Researcher: The surface our nanobody covers on RaiA, a ribosome-associated translation inhibitor from the Parcubacteria group, spans two helices and the neighbouring strands and loops.

The target is: MNINIKATNIELTPQIKDYVNEKISCLDRYFNNIIEARVEIGVDSKHHQKGEIFFCEANIKVPGKILRIRKGAKKLLKAIDKTKDHGKVVLRRHKEKIQGRPSKENQKAEERMEEIENEE

The starting nanobody is: QVQLQESGGGLVQAGGSLRLSCAASGSASIFIQMDWDRQAPGKQRELVATILGEVLIIYADSVKGRFTISRDNAKNTVYLQMNSLKPEDTAVYYCNAQFLTRTSKYGDYWGQGTQVTVSS

Predicted starting complex, target first:
């Protein structure tokens, strides 16, 4: 998939850019036809006393839909991780919706297998 | 595998200065983000200062203009210069750091804390 990164109120260093690319590209495991991901990272406001200074927002384009995920954290890399982890959940749910719903047992088994693959 | 060692705490009179250090040791890693937090007795832990990469620095409003965070890449060390200290600055000060490994995974590491006591 194509990944476009925007940095807001932070510098987009090569190390941060590579981290975003690596984490977001892992989402291809959970949905075969991701067209692009537009990712914004940075500092949202001057509210420095809260525990979620940094954010990551991913707009994941699939056929017919854009899936939006936004996560905040105390650390920038953690916000990216949380966005990727939730992206897995959202893409799995969308895949199941467009494929119809098999029996509940088959659906649970399929979800469990995908979660195991993601742990590496 | 990365270890954080804090130093520089102690007892100082109001108006005085202290310099805290947080030195990182261990395998080669790329420094991404470091926070200084503090916790006063009976209060919740609060962010004092953060440095992301080499240029983004954020201070809590209560310390802005008095505290300066800096880094020394050669020593893999982050400093907190604390000037014009007030009794309200009395707390245990903690460093928390994220380093990126060669495999693009990060470690999240905490120091044990160093006591700062400011007498009136």

Modeller: All structures and binding effects here are computed, not measured. Numbering runs sequentially along each chain, without an antibody scheme. Substitutions are always in the nanobody, and each mutant is compared with the parent, the best design so far.

Researcher: What does L52K+A97L do?

Modeller: Predicted affinity is much lower. The parent's L52, in CDR2, rests against target I10, F54 and L76, while A97 makes no lasting contact. The mutant cannot be placed reliably. Burying a charge in that hydrophobic patch is probably costly, though A97L may contribute.

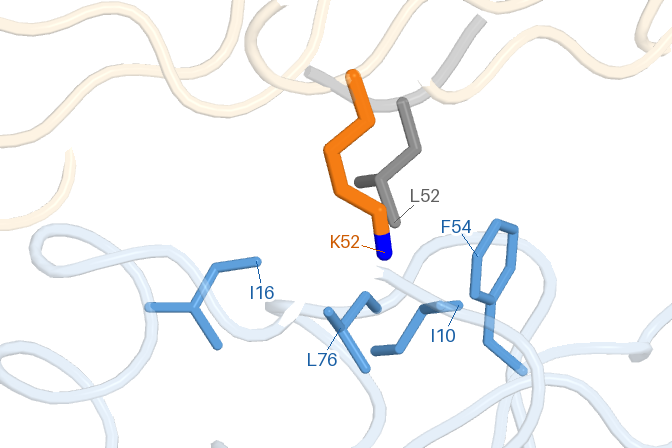
L52K is shown with target I10, I16, F54 and L76, with the old side chain gray, the new one orange and target residues blue. The close-ups each come from a single predicted structure, whose polar contacts are dashed; only those that persist from model to model count as bonds in the text.

Researcher: And D35N+L52M+S104N?

Modeller: The trio is predicted to be harmless, with no real gain. In CDR1, position 35 loses its salt bridges to target K74 and K75, and M52 keeps F54 and L76 but not I10. In CDR3, N104 retains the hydrogen bond to target E22 and adds D18 and Y19, perhaps compensating.

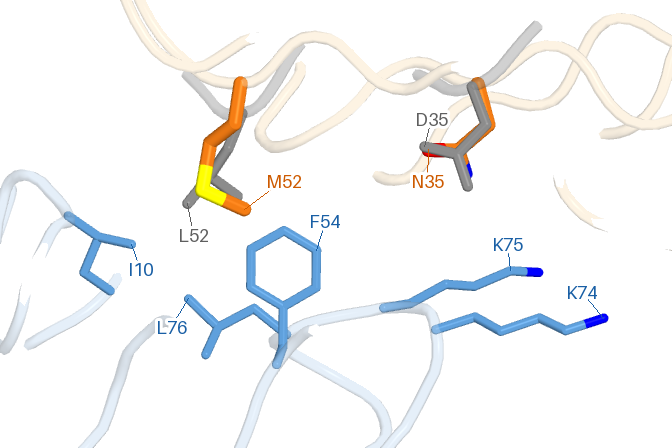
L52M and D35N are shown with target I10, F54, K74, K75 and L76.

Researcher: What about D35S+L56E?

Modeller: Predicted affinity hardly moves. S35 only grazes target K75, and CDR2 position 56 trades target F54 for I10. The D35 salt bridges again appear dispensable.

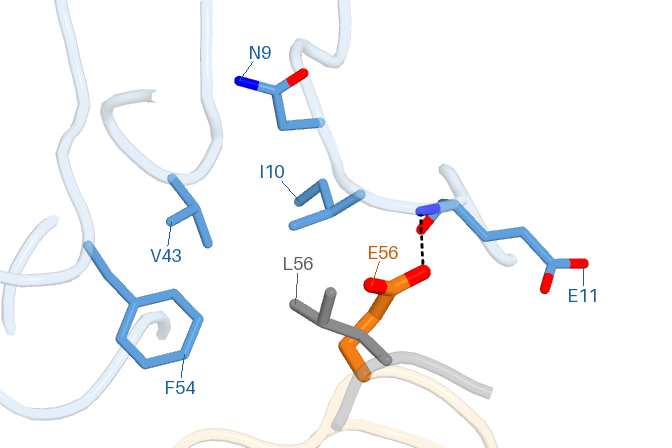
L56E is shown with target I10, E11 and F54.

Researcher: How does N96L+A97G+Y106V fare?

Modeller: It is predicted to be harmful, and its pose is uncertain. In the parent's CDR3, N96 hydrogen-bonds to target K75, while Y106 lies against Y19 and L77 and hydrogen-bonds to D81. Neither replacement side chain can hydrogen-bond, and G97 may loosen the loop.

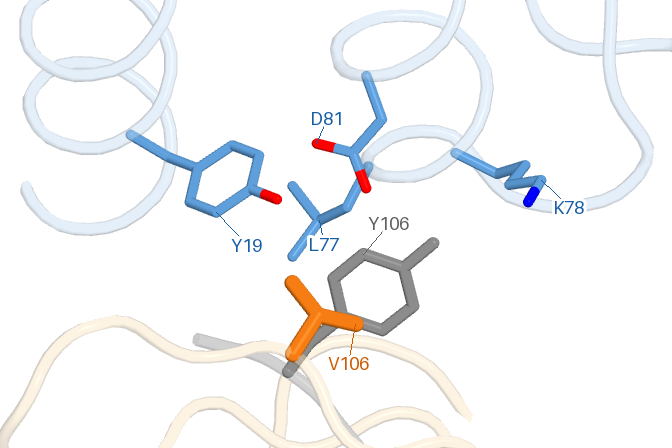
Y106V is shown with target Y19, L77 and D81.

Researcher: And Q33V+S104D?

Modeller: Predicted affinity is lower, with no dependable pose. The parent's Q33, in CDR1, touches target F54 and K75 and hydrogen-bonds to the backbone of K74 and L76, which a valine side chain cannot do. D104 might also repel target E22, serine's former partner.

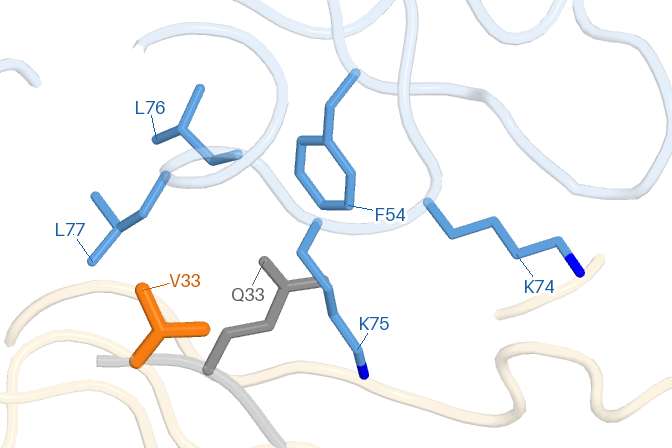
Q33V is shown with target F54, K74, K75 and L76.

Researcher: What happens with M34D+Q98D?

Modeller: Predicted affinity is higher, so this becomes the parent. Q98, in CDR3, merely leaned on target K75, whereas D98 adds a salt bridge to it. Nanobody N96 also gains a hydrogen bond to target K74. Position 34 stays off the interface, so charge pairing is the likelier cause, though it is not isolated.

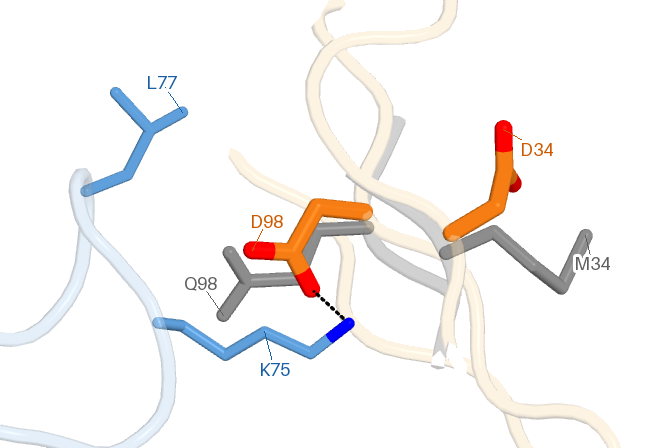
Q98D and M34D are shown with target K75 and L77.

Researcher: How about Q33W+D35E?

Modeller: A much lower affinity is predicted, and no trustworthy pose emerges. Tryptophan probably cannot fit where Q33 bonds to the target backbone. E35 keeps the charge that paired with target K74 and K75, but its extra length may add crowding.

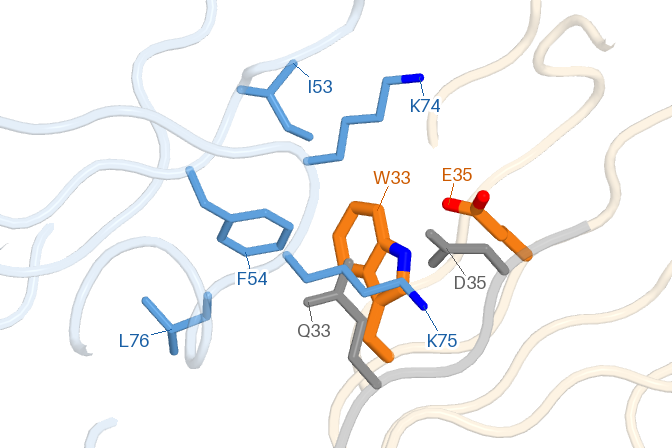
Q33W and D35E are shown with target F54, K74, K75 and L76.

Researcher: And D98P+Y106L?

Modeller: This pair is predicted to be harmful. L106 covers target Y19 and L77 as tyrosine did. P98 touches target K75 and L77 but forms no salt bridge, which, along with proline's backbone constraint, may explain the decline.

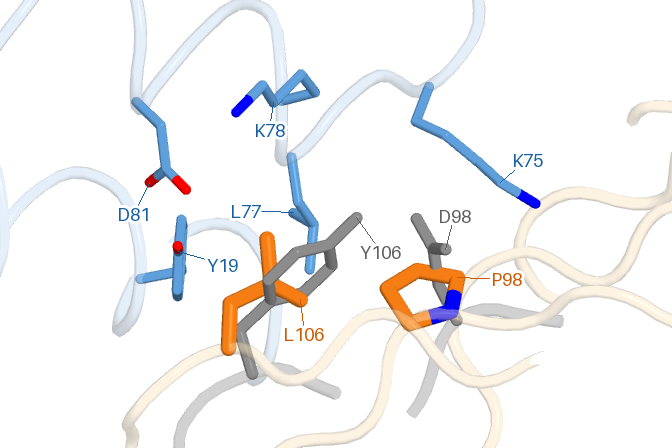
Y106L and D98P are shown with target Y19, K75 and L77.

Researcher: What does V55N+Y106Q do?

Modeller: It leaves predicted affinity about the same, and the parent stays. CDR2 position 55 only brushes target E11 either way. Q106 still lies against target Y19 and L77, suggesting an aromatic ring is unnecessary there.

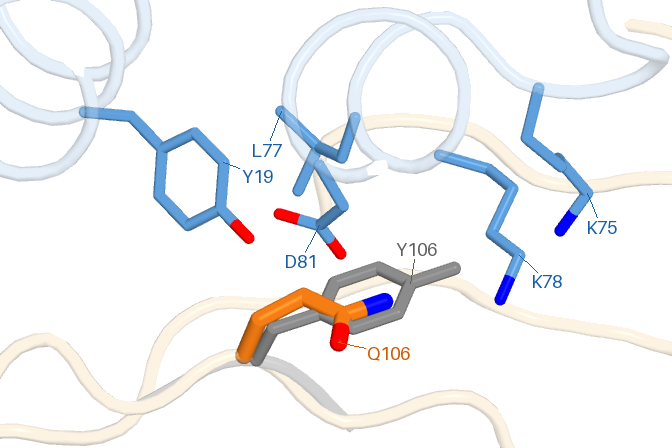
Y106Q is shown with target Y19 and L77.

Researcher: What about L56I+D98E?

Modeller: Predicted affinity is lower. I56 shifts from target F54 to I10. E98 touches target K75 and L77 without the salt bridge, and nanobody N96 loses hydrogen bonds to K74 and the K75 backbone region. The acid's length may matter as well as its charge.

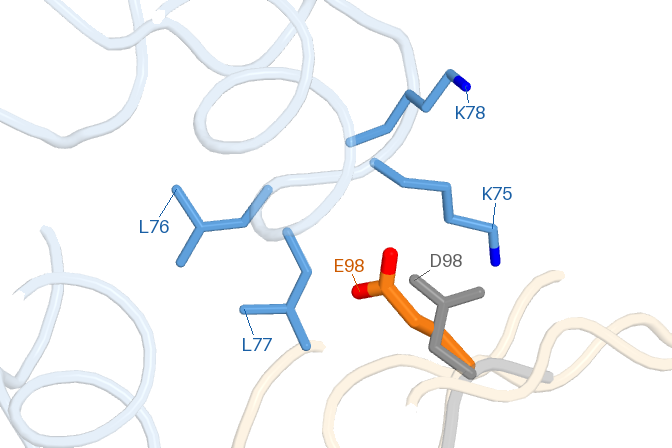
D98E is shown with target K75 and L77.

Researcher: And D35Y+S104A+Y106P?

Modeller: Together they are predicted to be very harmful. Y35 sits against target K74 and K75 without salt bridges, A104 has as little contact as serine had, and P106 keeps Y19 but loses L77. Since small neutral residues were tolerated at 35, I suspect tyrosine's bulk or the proline.

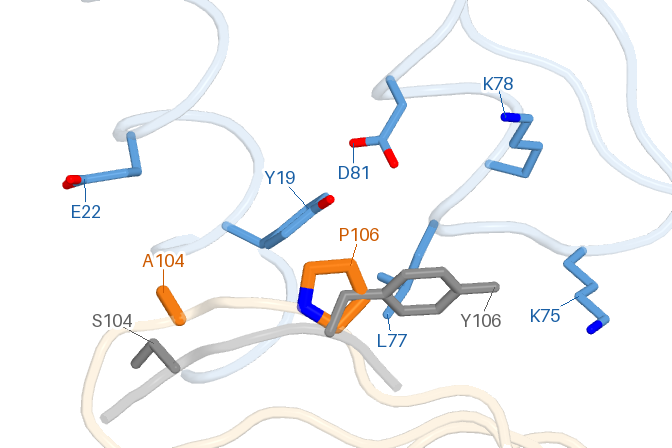
Y106P and S104A are shown with target Y19, E22 and L77.

Researcher: How does I32L+D98Y fare?

Modeller: Predicted affinity is far lower. In CDR1, L32 adds target Q15 and Y19 to the existing L77 contact. Y98 leaves target K75 for L77 and a hydrogen bond to D81, while nanobody Q33 loses its bond to the K74 backbone. The new contacts seem to come at the cost of shifting the binder.

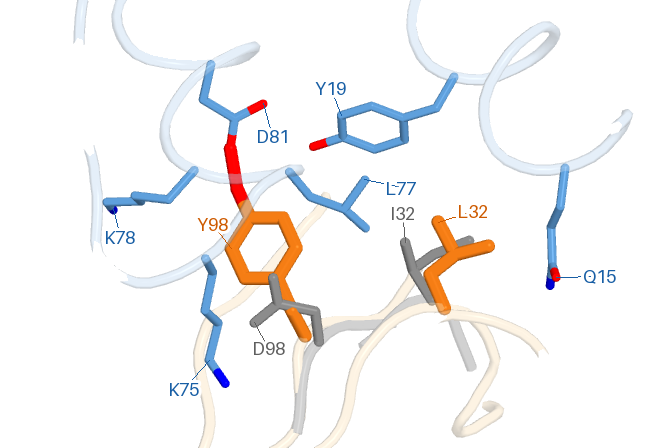
D98Y and I32L are shown with target Y19, K75, L77 and D81, with the old binder laid onto the new pose.

Researcher: What about L52I+D98S+L100P?

Modeller: The combination is predicted to be harmful. I52 keeps only F54 of the target's hydrophobic patch, and S98 loses K75. In CDR3, L100 covered target Q15, Y19 and L77, but proline reaches only Y19. Any of these losses could be responsible.

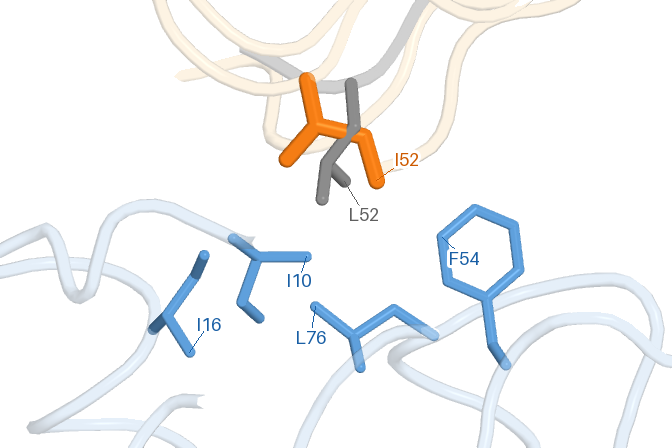
L52I is shown with target I10, F54 and L76.

Researcher: And I30F+Y106R?

Modeller: Predicted affinity is higher, making this the parent. F30, in CDR1, touches target Q15 as isoleucine did. R106 still covers target Y19 and L77 and adds a salt bridge to D81, despite approaching the positive K78. Arginine's long stem and charged tip plausibly suit this site, although F30 may share the credit.

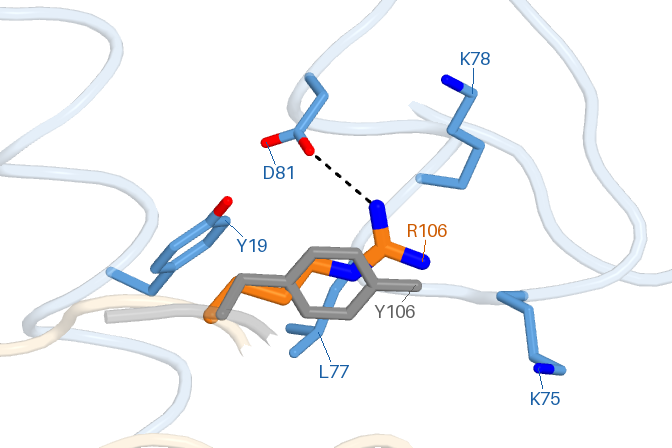
Y106R is shown with target Y19, L77, K78 and D81.

Researcher: What happens with L56V+K105R+R106Y?

Modeller: The prediction is for lower affinity. V56 adds target I10 to F54. R105, where lysine had no stable contact, takes over target Y19, L77 and the D81 salt bridge, while Y106 disengages. The loop apparently rearranges, perhaps at a cost.

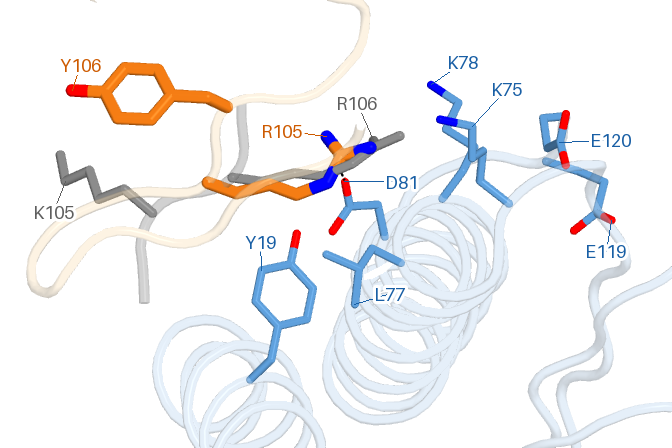
R106Y and K105R are shown with target Y19, L77 and D81.

Researcher: How about S29L+L56A+S104P?

Modeller: These are predicted to be helpful, and all three carry forward. CDR1 position 29 stays off the target, and A56 keeps target F54 with less bulk. Where serine skimmed the helix, P104 settles against target D18, Y19 and E22. It may also stiffen CDR3, but its contribution is not separable.

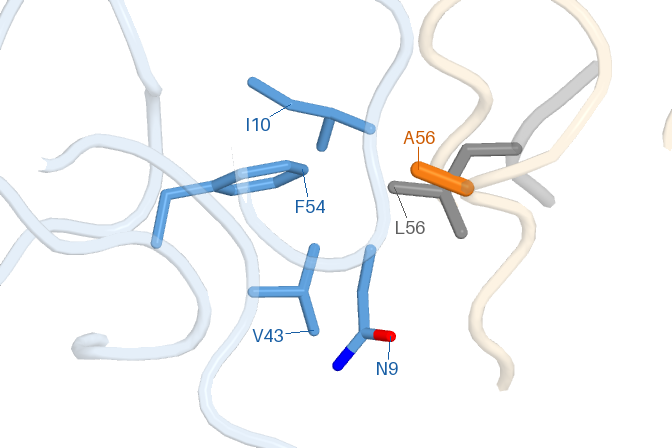
L56A is shown with target I10, V43 and F54.

Researcher: And L52F+L100I+R106K?

Modeller: Predicted affinity is lower. F52 and I100 keep their predecessors' contacts and both add target I16, and K106 retains the D81 salt bridge. Elsewhere, nanobody I32 loses target L77, and framework D37 loses its salt bridge to K74. The contacts do not clearly explain the result.

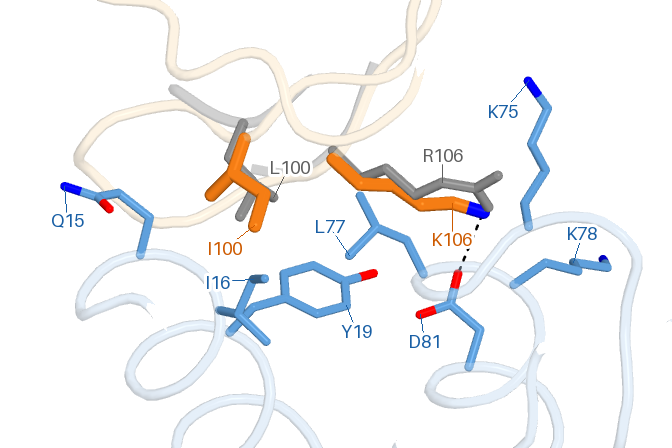
R106K and L100I are shown with target I16, Y19, L77 and D81.

Researcher: Which design is best overall?

Modeller: The one carrying S29L+I30F+M34D+L56A+Q98D+S104P+Y106R, with a confidently modelled interface and much higher predicted affinity than the start.

Its sequence is: QVQLQESGGGLVQAGGSLRLSCAASGSALFFIQDDWDRQAPGKQRELVATILGEVAIIYADSVKGRFTISRDNAKNTVYLQMNSLKPEDTAVYYCNADFLTRTPKRGDYWGQGTQVTVSS

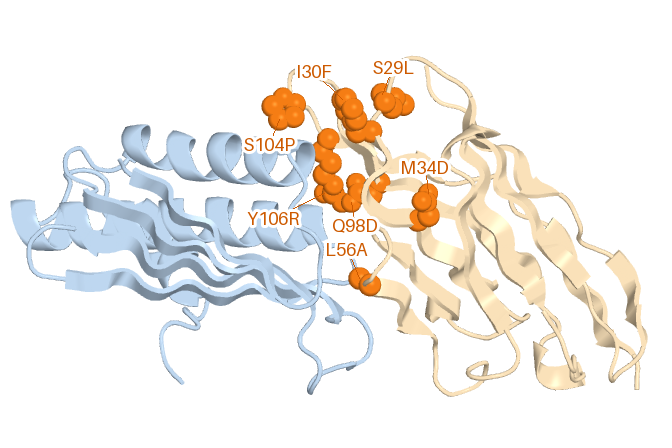
The final complex has the target in pale blue, the binder in pale orange and side chains that differ from the start as orange spheres.

Researcher: What does this target want from a binder?

Modeller: The predictions favor leucine at 52 against target I10, F54 and L76, with methionine tolerated, and glutamine at 33 bonding to the target backbone. Around target K74 and K75 they favor short polar or acidic residues: D35, D37, N96 and D98. Position 35 can be neutral, while every mutant replacing D98 fares worse, even though its salt bridge is absent from the final model.

Along the helices, they favor I32 and L100 over target L77, P104 against Y19, and arginine at 106 reaching D81. Alanine suffices at 56. They disfavor lysine at 52, replacing Q33, bulk at 35 or 98, and proline at 98, 100 or 106. Because every mutant combines substitutions, these single-position preferences remain inferences.